# Shaping a nanobody against a DUF2493 protein

A methionine sits on a helix of the target, a DUF2493 domain-containing protein from Coprobacillaceae. Its flexible, nonpolar side chain offers a surface to pack against, and a nearby strand offers backbone hydrogen bonds.

Target: MAKVVIAGPRNFTNKEFIFSKLLELEILYHDGKDWTEIVEGGAKGVDTIAKQYAEEFSYPLKEFPADWDKYGKSAGPLRNQQMAEYSDVLIAFYNGSRGTSNIIKQAMQHGLTIHIIPIQ

Starting nanobody: QVQLQQSGGGLVQAGGSLRLSCAASGRISDNYMFGWFRQAPGKEREFVGGILLGYDITTYADSVRGRFTISRDDAKATVYLQMNSLKPEDTAVYYCATTRQGVRVTNFEEWAIWGQGTQVTVSS

This is the structural model for those sequences.
């Protein structure tokens, strides 16, 4: 049973690609039966599409928004730490962005299973 | 078949430094990662730190963060572990390993290919 973080850049919006990769990965998890919850960080781009995926495929959703007004530059990393502590699997769509690098590093540290999907 | 050859290690006084090397005998695919583990007598093998080679992202166990650094030399197909400010509790056999992604990087049972191990002993 696994809580799955889906993460990636704010400017990657290819829904069909993201959905196809998530469907492929479900095969490794008993056709999605092991996924108890989808987790995302409330940003634009990949996070928004992860929310759409949870809605379309009827997964429970847990959103961890960053509080930029309260924490400034630390808001993203603090939110990413919360997600890594809460979750079991990371699926990251990755083009080198700093925000996605941060969640990958935190997921490695917290012992999450990690899937990196390279994008442009 | 890829093999990992370790070198470095030895005896050092507390506060000292050592650099461990892990050389691959052949090409490692971009979707592989390298990790360092250690095993003290009577303990289970534990994660020390790792690097995602294609992305140059590193992470470290809390017990070594700020003291240990992973680096690489792609021309030599070699990954290094620089160990600074060594403590007696760092005494262990150190192993490098490589595996495909899609695993829990801190779980030694999910790593596929292992180096032979090298002893690090830190005297007080």
């Amino acid at each position: 049973m696994a809580k799955v973080v889906i993460a990636g850049p704010r400017n990657f919006t290819n829904k069909e690609f993201i959905f196809s990769k998530l469907l492929e990965l479900e095969i490794l998890y008993h056709d999605g039966k092991d996924w108890t919850e989808i987790v995302e960080g409330g940003a634009k781009g990949v996070d928004t599409i992860a929310k759409q995926y949870a809605e379309e495929f009827s997964y429970p959703l847990k959103e961890f928004p960053a509080d930029w007004d309260k924490y400034g530059k630390s808001a993203g990393p603090l939110r990413n730490q919360q997600m890594a502590e809460y979750s079991d699997v990371l699926i990251a769509f990755y083009n080198g962005s700093r925000g996605t690098s941060n969640i990958i590093k935190q997921a490695m540290q917290h012992g999450l299973t990690i899937h990196i999907i390279p994008i442009q | 078949q890829v093999q990992l050859q370790q070198s470095g290690g030895g005896l050092v006084q507390a506060g000292g430094s050592l650099r461990l090397s892990c050389a691959a005998s052949g090409r490692i695919s971009d979707n592989y990662m390298f990790g360092w583990f250690r095993q003290a007598p009577g303990k289970e093998r534990e994660f020390v730190g790792g690097i995602l080679l294609g992305y140059d992202i590193t992470t470290y166990a809390d017990s070594v963060r700020g003291r240990f650094t992973i680096s690489r030399d792609d021309a030599k197909a070699t990954v290094y572990l620089q160990m600074n400010s060594l403590k007696p509790e760092d005494t262990a056999v150190y192993y490098c390993a490589t595996t495909r992604q899609g695993v829990r990087v801190t779980n030694f049972e999910e790593w596929a290919i292992w180096g032979q191990g090298t002893q690090v002993t830190v005297s007080s």

Numbering runs sequentially along each chain, not by an antibody scheme. All structures and outcomes here are computed rather than measured, with each effect drawn from comparing predicted interfaces.

That methionine, target Met108, initially meets binder Leu52, Thr59 and Val105. The binder's CDR2 loop also covers target Tyr94, Ile104, Lys105 and Ile116, while CDR3 runs along the target from Gly111 to Ile116. Every swap is made in the parent, the best binder so far.

## Trial 1: Tyr55Pro

Q: Would Tyr55Pro be preferred over the parent for engaging the target?

A: Yes, it is predicted to bind far better, and it becomes the parent. Both residues at this CDR2 position rest against target Tyr94 and Ile116, and binder Asp62 and Arg65 actually lose their hydrogen bonds to target Gln109. The contacts do not explain the gain, but proline may steady the loop while keeping a nonpolar face.

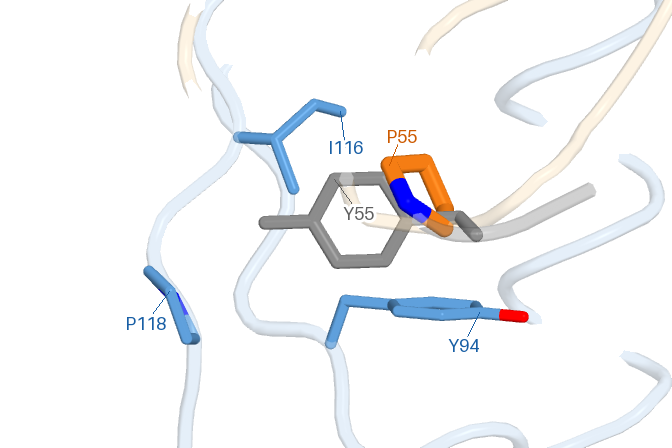
Tyr55Pro beside target Tyr94, Ile116 and Pro118, with the old side chain gray, the new one orange and target residues blue. These views use one predicted model apiece and draw its polar contacts as dashes; only those that persist from model to model count as bonds in the text.

## Trial 2: Ile57Arg

Q: After Ile57Arg, does binding go down?

A: Yes, predicted binding falls sharply, so the parent stays. In CDR2, Ile57 nestles against target Tyr94, Ser101, Ile104 and Lys105, whereas the variant cannot be placed reliably. A long, positive side chain probably suits neither this largely nonpolar patch nor its lysine.

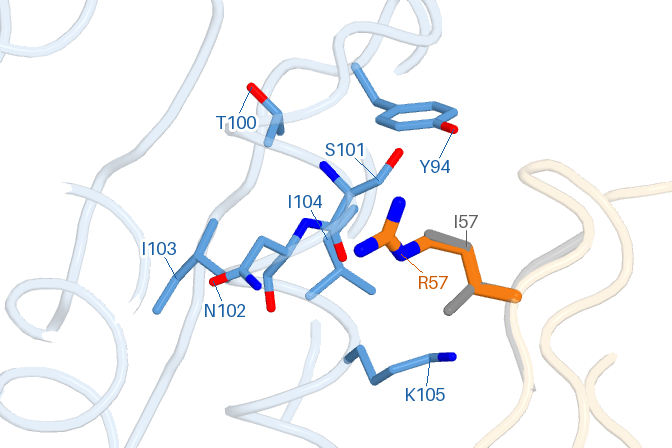
Ile57Arg laid onto the parent's pose, near target Tyr94, Ser101, Ile104 and Lys105.

## Trial 3: Gly102Phe and Val103Asn

Q: How would you characterise binding with Gly102Phe and Val103Asn?

A: Severely impaired in the prediction, and the pair is dropped. Both original CDR3 residues form backbone hydrogen bonds with the backbone of target Ile114. The variant has no dependable binding position. Added bulk or asparagine's weaker preference for strands could upset the pairing, but the two effects cannot be separated.

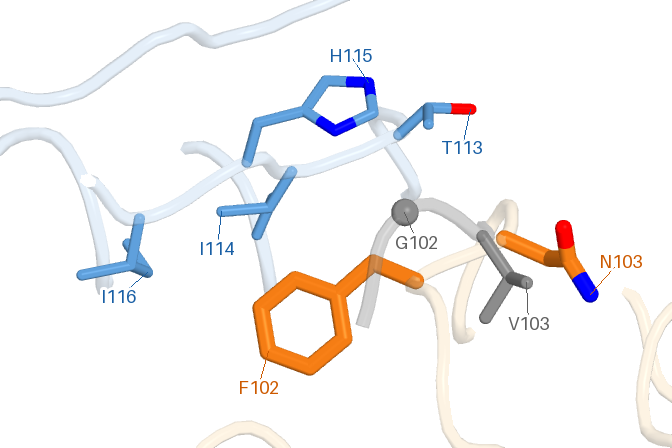
Gly102Phe and Val103Asn beside target Thr113, Ile114, His115 and Ile116.

## Trial 4: Gly102Tyr and Val103Asn

Q: Is this binder improved by Gly102Tyr with Val103Asn?

A: It appears not; modelled binding is far worse, and the parent stands. Backbone pairing with target Ile114 again gives way to an uncertain placement. Adding a hydroxyl to the ring brings no rescue, though the shared Val103Asn means the rings cannot be singled out.

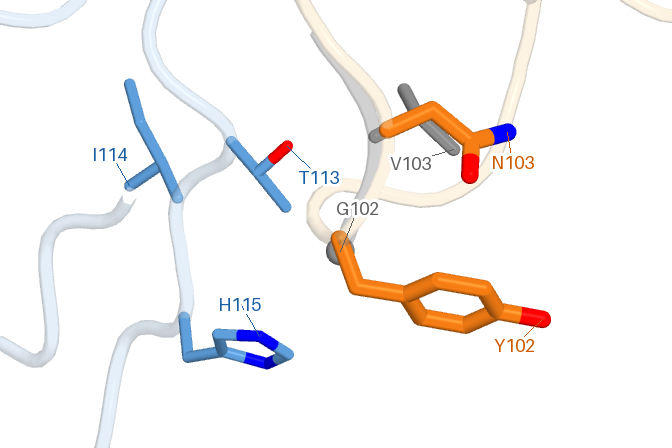
Gly102Tyr and Val103Asn beside target Thr113, Ile114 and His115.

## Trial 5: Leu52Tyr and Gly102Asp

Q: Should we worry about binding with Leu52Tyr and Gly102Asp?

A: Yes, it is predicted to worsen greatly, so neither is kept. Binder Leu52 in CDR2 lies against target Met108 and Ile116, and binder Gly102 pairs with target Ile114. No trustworthy arrangement emerges for the variant. Tyrosine might crowd the nonpolar patch, aspartate might disturb the pairing, or both.

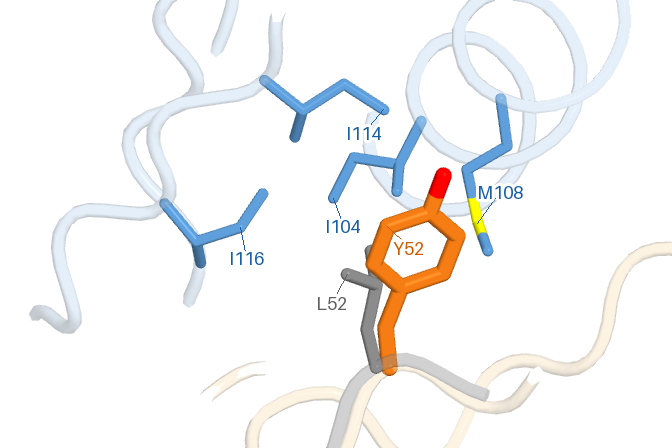
Leu52Tyr laid onto the parent's pose, near target Ile104, Met108, Ile114 and Ile116.

## Trial 6: Pro55Asp

Q: Would ordering Pro55Asp give us a better binder?

A: No, a far worse one is expected, and proline stays. Its ring covers target Tyr94 and Ile116, while the aspartate variant finds no convincing fit. Burying a charge against these residues would likely cost water contacts with little in return.

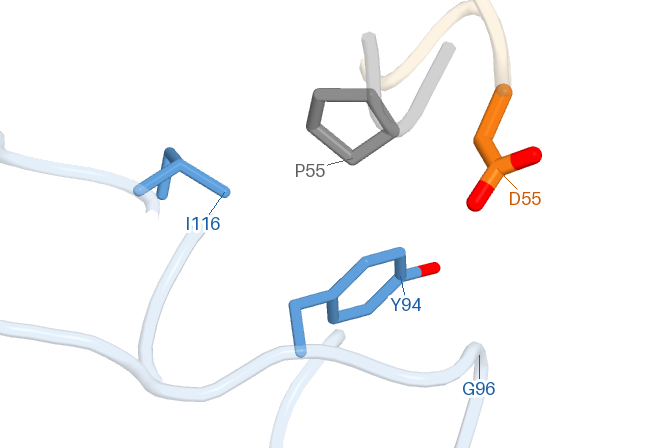
Pro55Asp laid onto the parent's pose, near target Tyr94, Gly96 and Ile116.

## Trial 7: Val103Trp

Q: Would Val103Trp be preferred over the parent?

A: No, the parent is predicted to bind far better and is retained. This CDR3 position trades its backbone bond to target Ile114 for packing against target Ile116, and the binder shifts. Binder Thr59 now reaches target Lys105, but binder Pro55 and Gln101 lose their hold on target Ile116. The large indole seems to displace its neighbours.

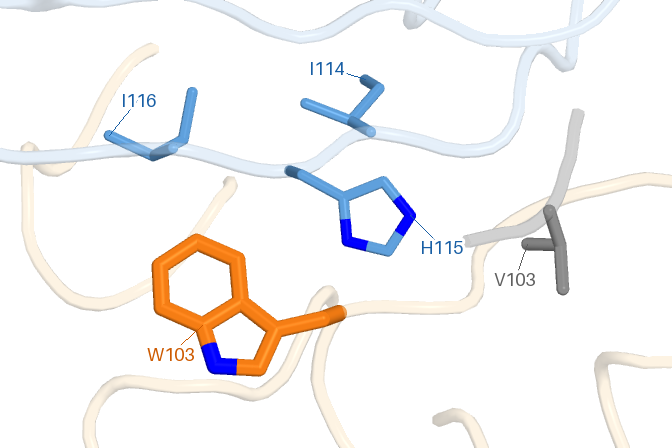
Val103Trp near target Ile114, His115 and Ile116, with the old binder laid onto the new pose.

## Trial 8: Asn31Asp and Thr106Asn

Q: After Asn31Asp and Thr106Asn, does binding go down?

A: No, computed binding goes up instead, and both enter the parent. Position 31 in CDR1 makes no lasting target contact either way. In CDR3, Thr106 grazes target Met108 and Gly111, while Asn106 grazes only the glycine. Binder Arg65, in the framework, regains its hydrogen bond to target Gln109. The benefit may be indirect, and neither swap can claim it alone.

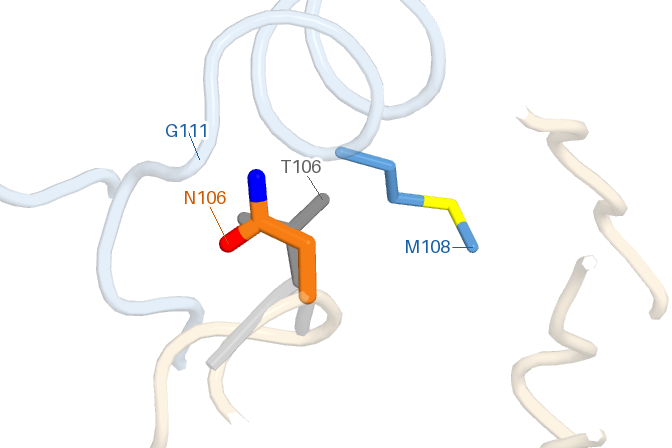
Thr106Asn beside target Met108 and Gly111.

## Trial 9: Tyr32Asn and Phe108Glu

Q: What is the binding outcome of Tyr32Asn with Phe108Glu?

A: Predicted binding is greatly impaired, and both are discarded. Neither binder position, 32 in CDR1 or 108 in CDR3, holds the target before or after, although binder Arg65 loses its bond to target Gln109. Direct contacts explain little here. One or both aromatic rings may support the binding loops.

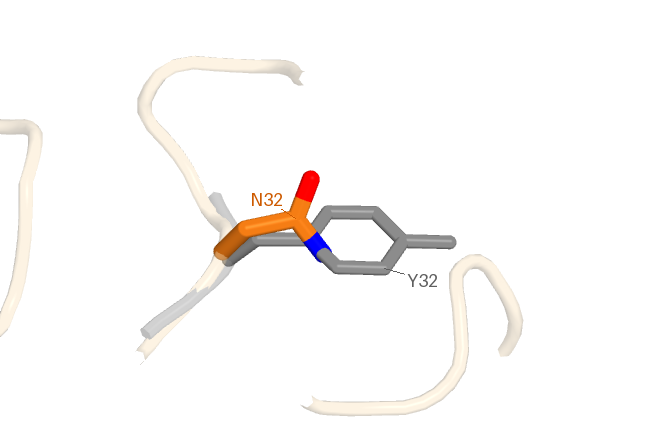
Tyr32Asn with the old binder laid onto the new pose and no target residue close enough to draw.

## Trial 10: Gln101Glu

Q: Is this binder improved by Gln101Glu?

A: It appears not; modelled binding worsens greatly, so glutamine stays. In CDR3, Gln101 lies against target His115 and Ile116 and hydrogen-bonds to the latter's backbone. Glutamate merely brushes target Ile114. Binder Pro55 exchanges target Ile116 for Ile104, and binder Thr59 and Arg65 lose bonds to target Gln109. A likely cause is that glutamine's amide can donate a hydrogen bond, whereas charged glutamate cannot.

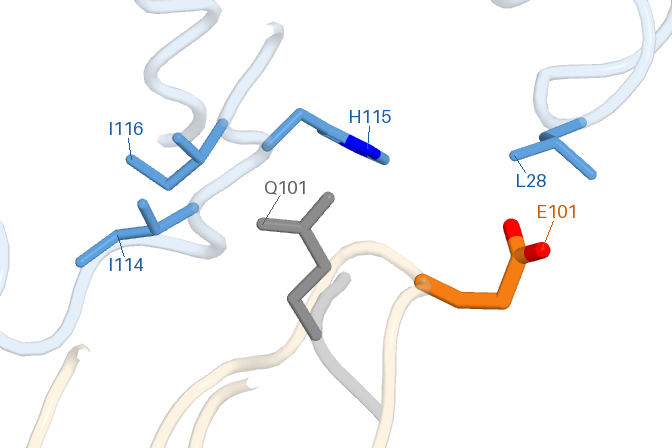
Gln101Glu near target Leu28, Ile114, His115 and Ile116.

## Trial 11: Pro55Val and Asn106Leu

Q: Is there reason to worry about Pro55Val with Asn106Leu?

A: Yes, binding is predicted to worsen, and the parent remains. Valine keeps proline's contact with target Tyr94 but misses target Ile116, which binder Leu52 also loses. Binder Leu106 settles against target Gly111, which asparagine only skimmed. Thinner coverage of the isoleucine may outweigh that gain, though neither swap is tested alone.

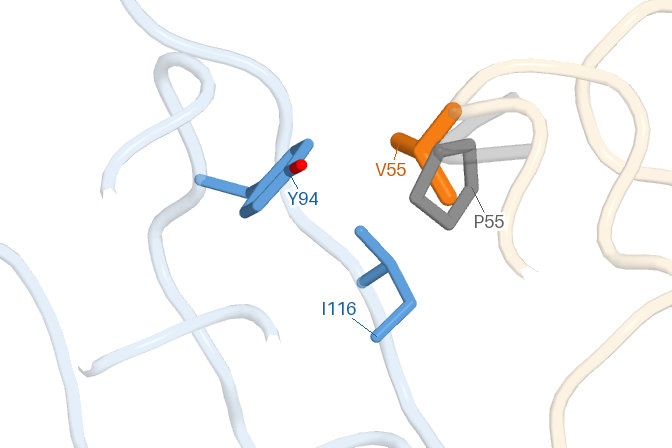
Pro55Val beside target Tyr94 and Ile116.

## Trial 12: Arg104His

Q: Would ordering Arg104His give us a better binder?

A: No, the prediction is a far worse one, so arginine is kept. From CDR3 it stretches across target Gly111, Leu112 and Thr113. Histidine instead hydrogen-bonds to that threonine, while binder Val103 loses its backbone bond to target Ile114, and binder Thr59 and Arg65 release target Gln109. Arginine's reach may help seat the loop.

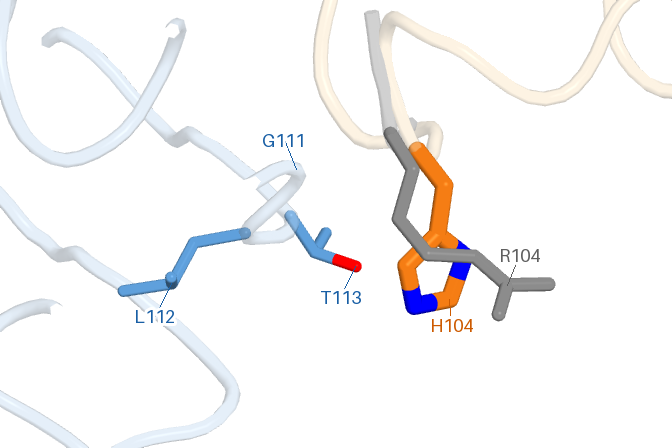
Arg104His beside target Gly111, Leu112 and Thr113.

## Trial 13: Trp111Tyr

Q: Would Trp111Tyr be preferred for engaging the target?

A: Yes, it is predicted to bind better and becomes the parent. Neither ring at this CDR3 position touches the target consistently, but binder Leu52 gains contact with target Ile114. The smaller aromatic may let the loops settle differently, although the contacts leave the mechanism open.

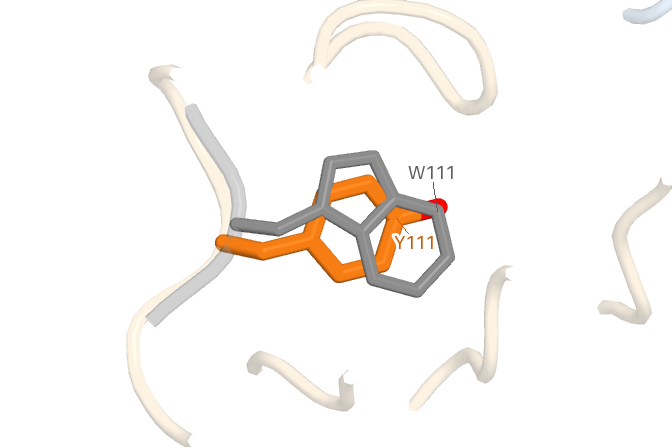
Trp111Tyr, with no target residue close enough to draw.

## Trial 14: Gly102Asp

Q: After Gly102Asp alone, does binding go down?

A: Yes, computed binding drops steeply, and glycine stays. Aspartate packs against target His115 and hydrogen-bonds to it, but binder positions 102 and 103 both lose their backbone bonds to target Ile114. Binder Gln101 also leaves the histidine. New side-chain contacts apparently cannot replace the strand pairing.

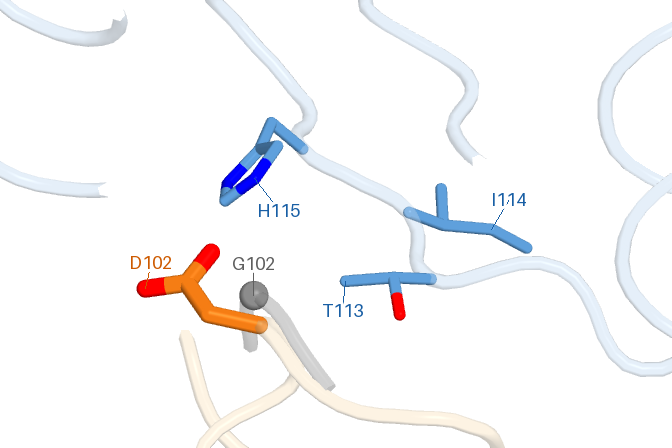
Gly102Asp beside target Thr113, Ile114 and His115.

## Trial 15: Pro55Tyr

Q: How would you characterise binding after Pro55Tyr?

A: Impaired, by prediction, so proline remains. Tyrosine still meets target Tyr94 and Ile116, but binder Leu52 loses target Ile114 and binder Ile57 loses target Ser101. This fits the idea that proline helps position the rest of CDR2.

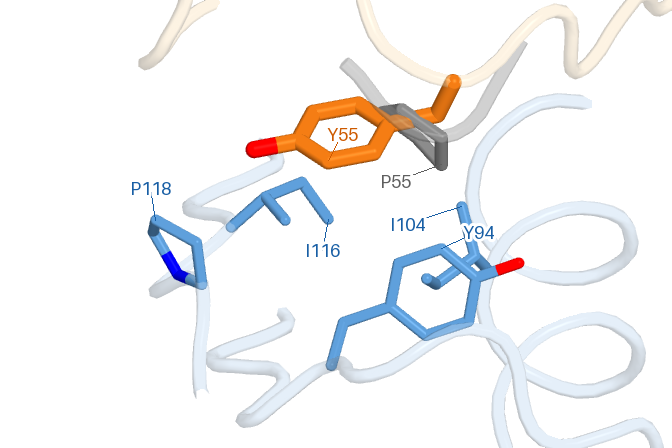
Pro55Tyr near target Tyr94, Ile104, Ile116 and Pro118.

## What this target wants

The best design carries Asn31Asp, Tyr55Pro, Thr106Asn and Trp111Tyr. It is predicted to bind far better than the start, with a confidently modelled interface.

Final nanobody: QVQLQQSGGGLVQAGGSLRLSCAASGRISDDYMFGWFRQAPGKEREFVGGILLGPDITTYADSVRGRFTISRDDAKATVYLQMNSLKPEDTAVYYCATTRQGVRVNNFEEYAIWGQGTQVTVSS

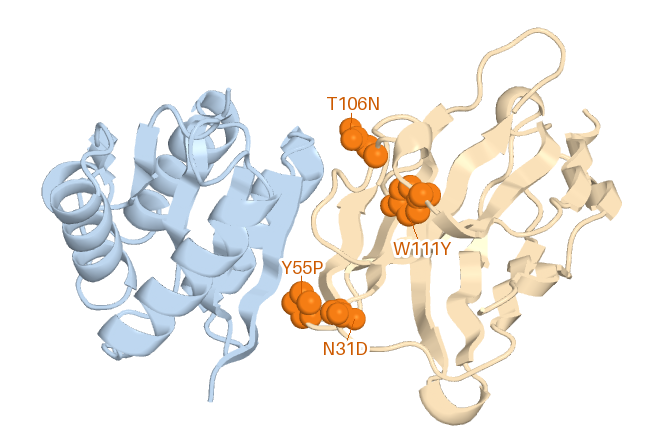
The final complex, with the target pale blue, the binder pale orange and side chains that differ from the start as orange spheres.

The predictions favor compact, nonpolar side chains in CDR2. Binder Pro55 covers target Tyr94 and Ile116, binder Ile57 lies along the helix, and binder Leu52 bridges helix and strand. Binder Thr59 and Val105 add packing around target Met108, and the backbone of binder Thr58 bonds to target Lys105, though these three positions are untested.

In CDR3, they favor Gly102 and Val103 for backbone pairing with target Ile114, flanked by the neutral amide of binder Gln101 and the long side chain of binder Arg104. At or beyond the interface's edge, they favor a binder with Tyr111, with Asp31 and Asn106 together, and with the aromatic pair Tyr32 and Phe108 retained.

They disfavor charge at binder positions 55, 57, 101 and 102, a bulky ring at 103, and swaps that gain a side-chain contact at the cost of backbone pairing with the target strand.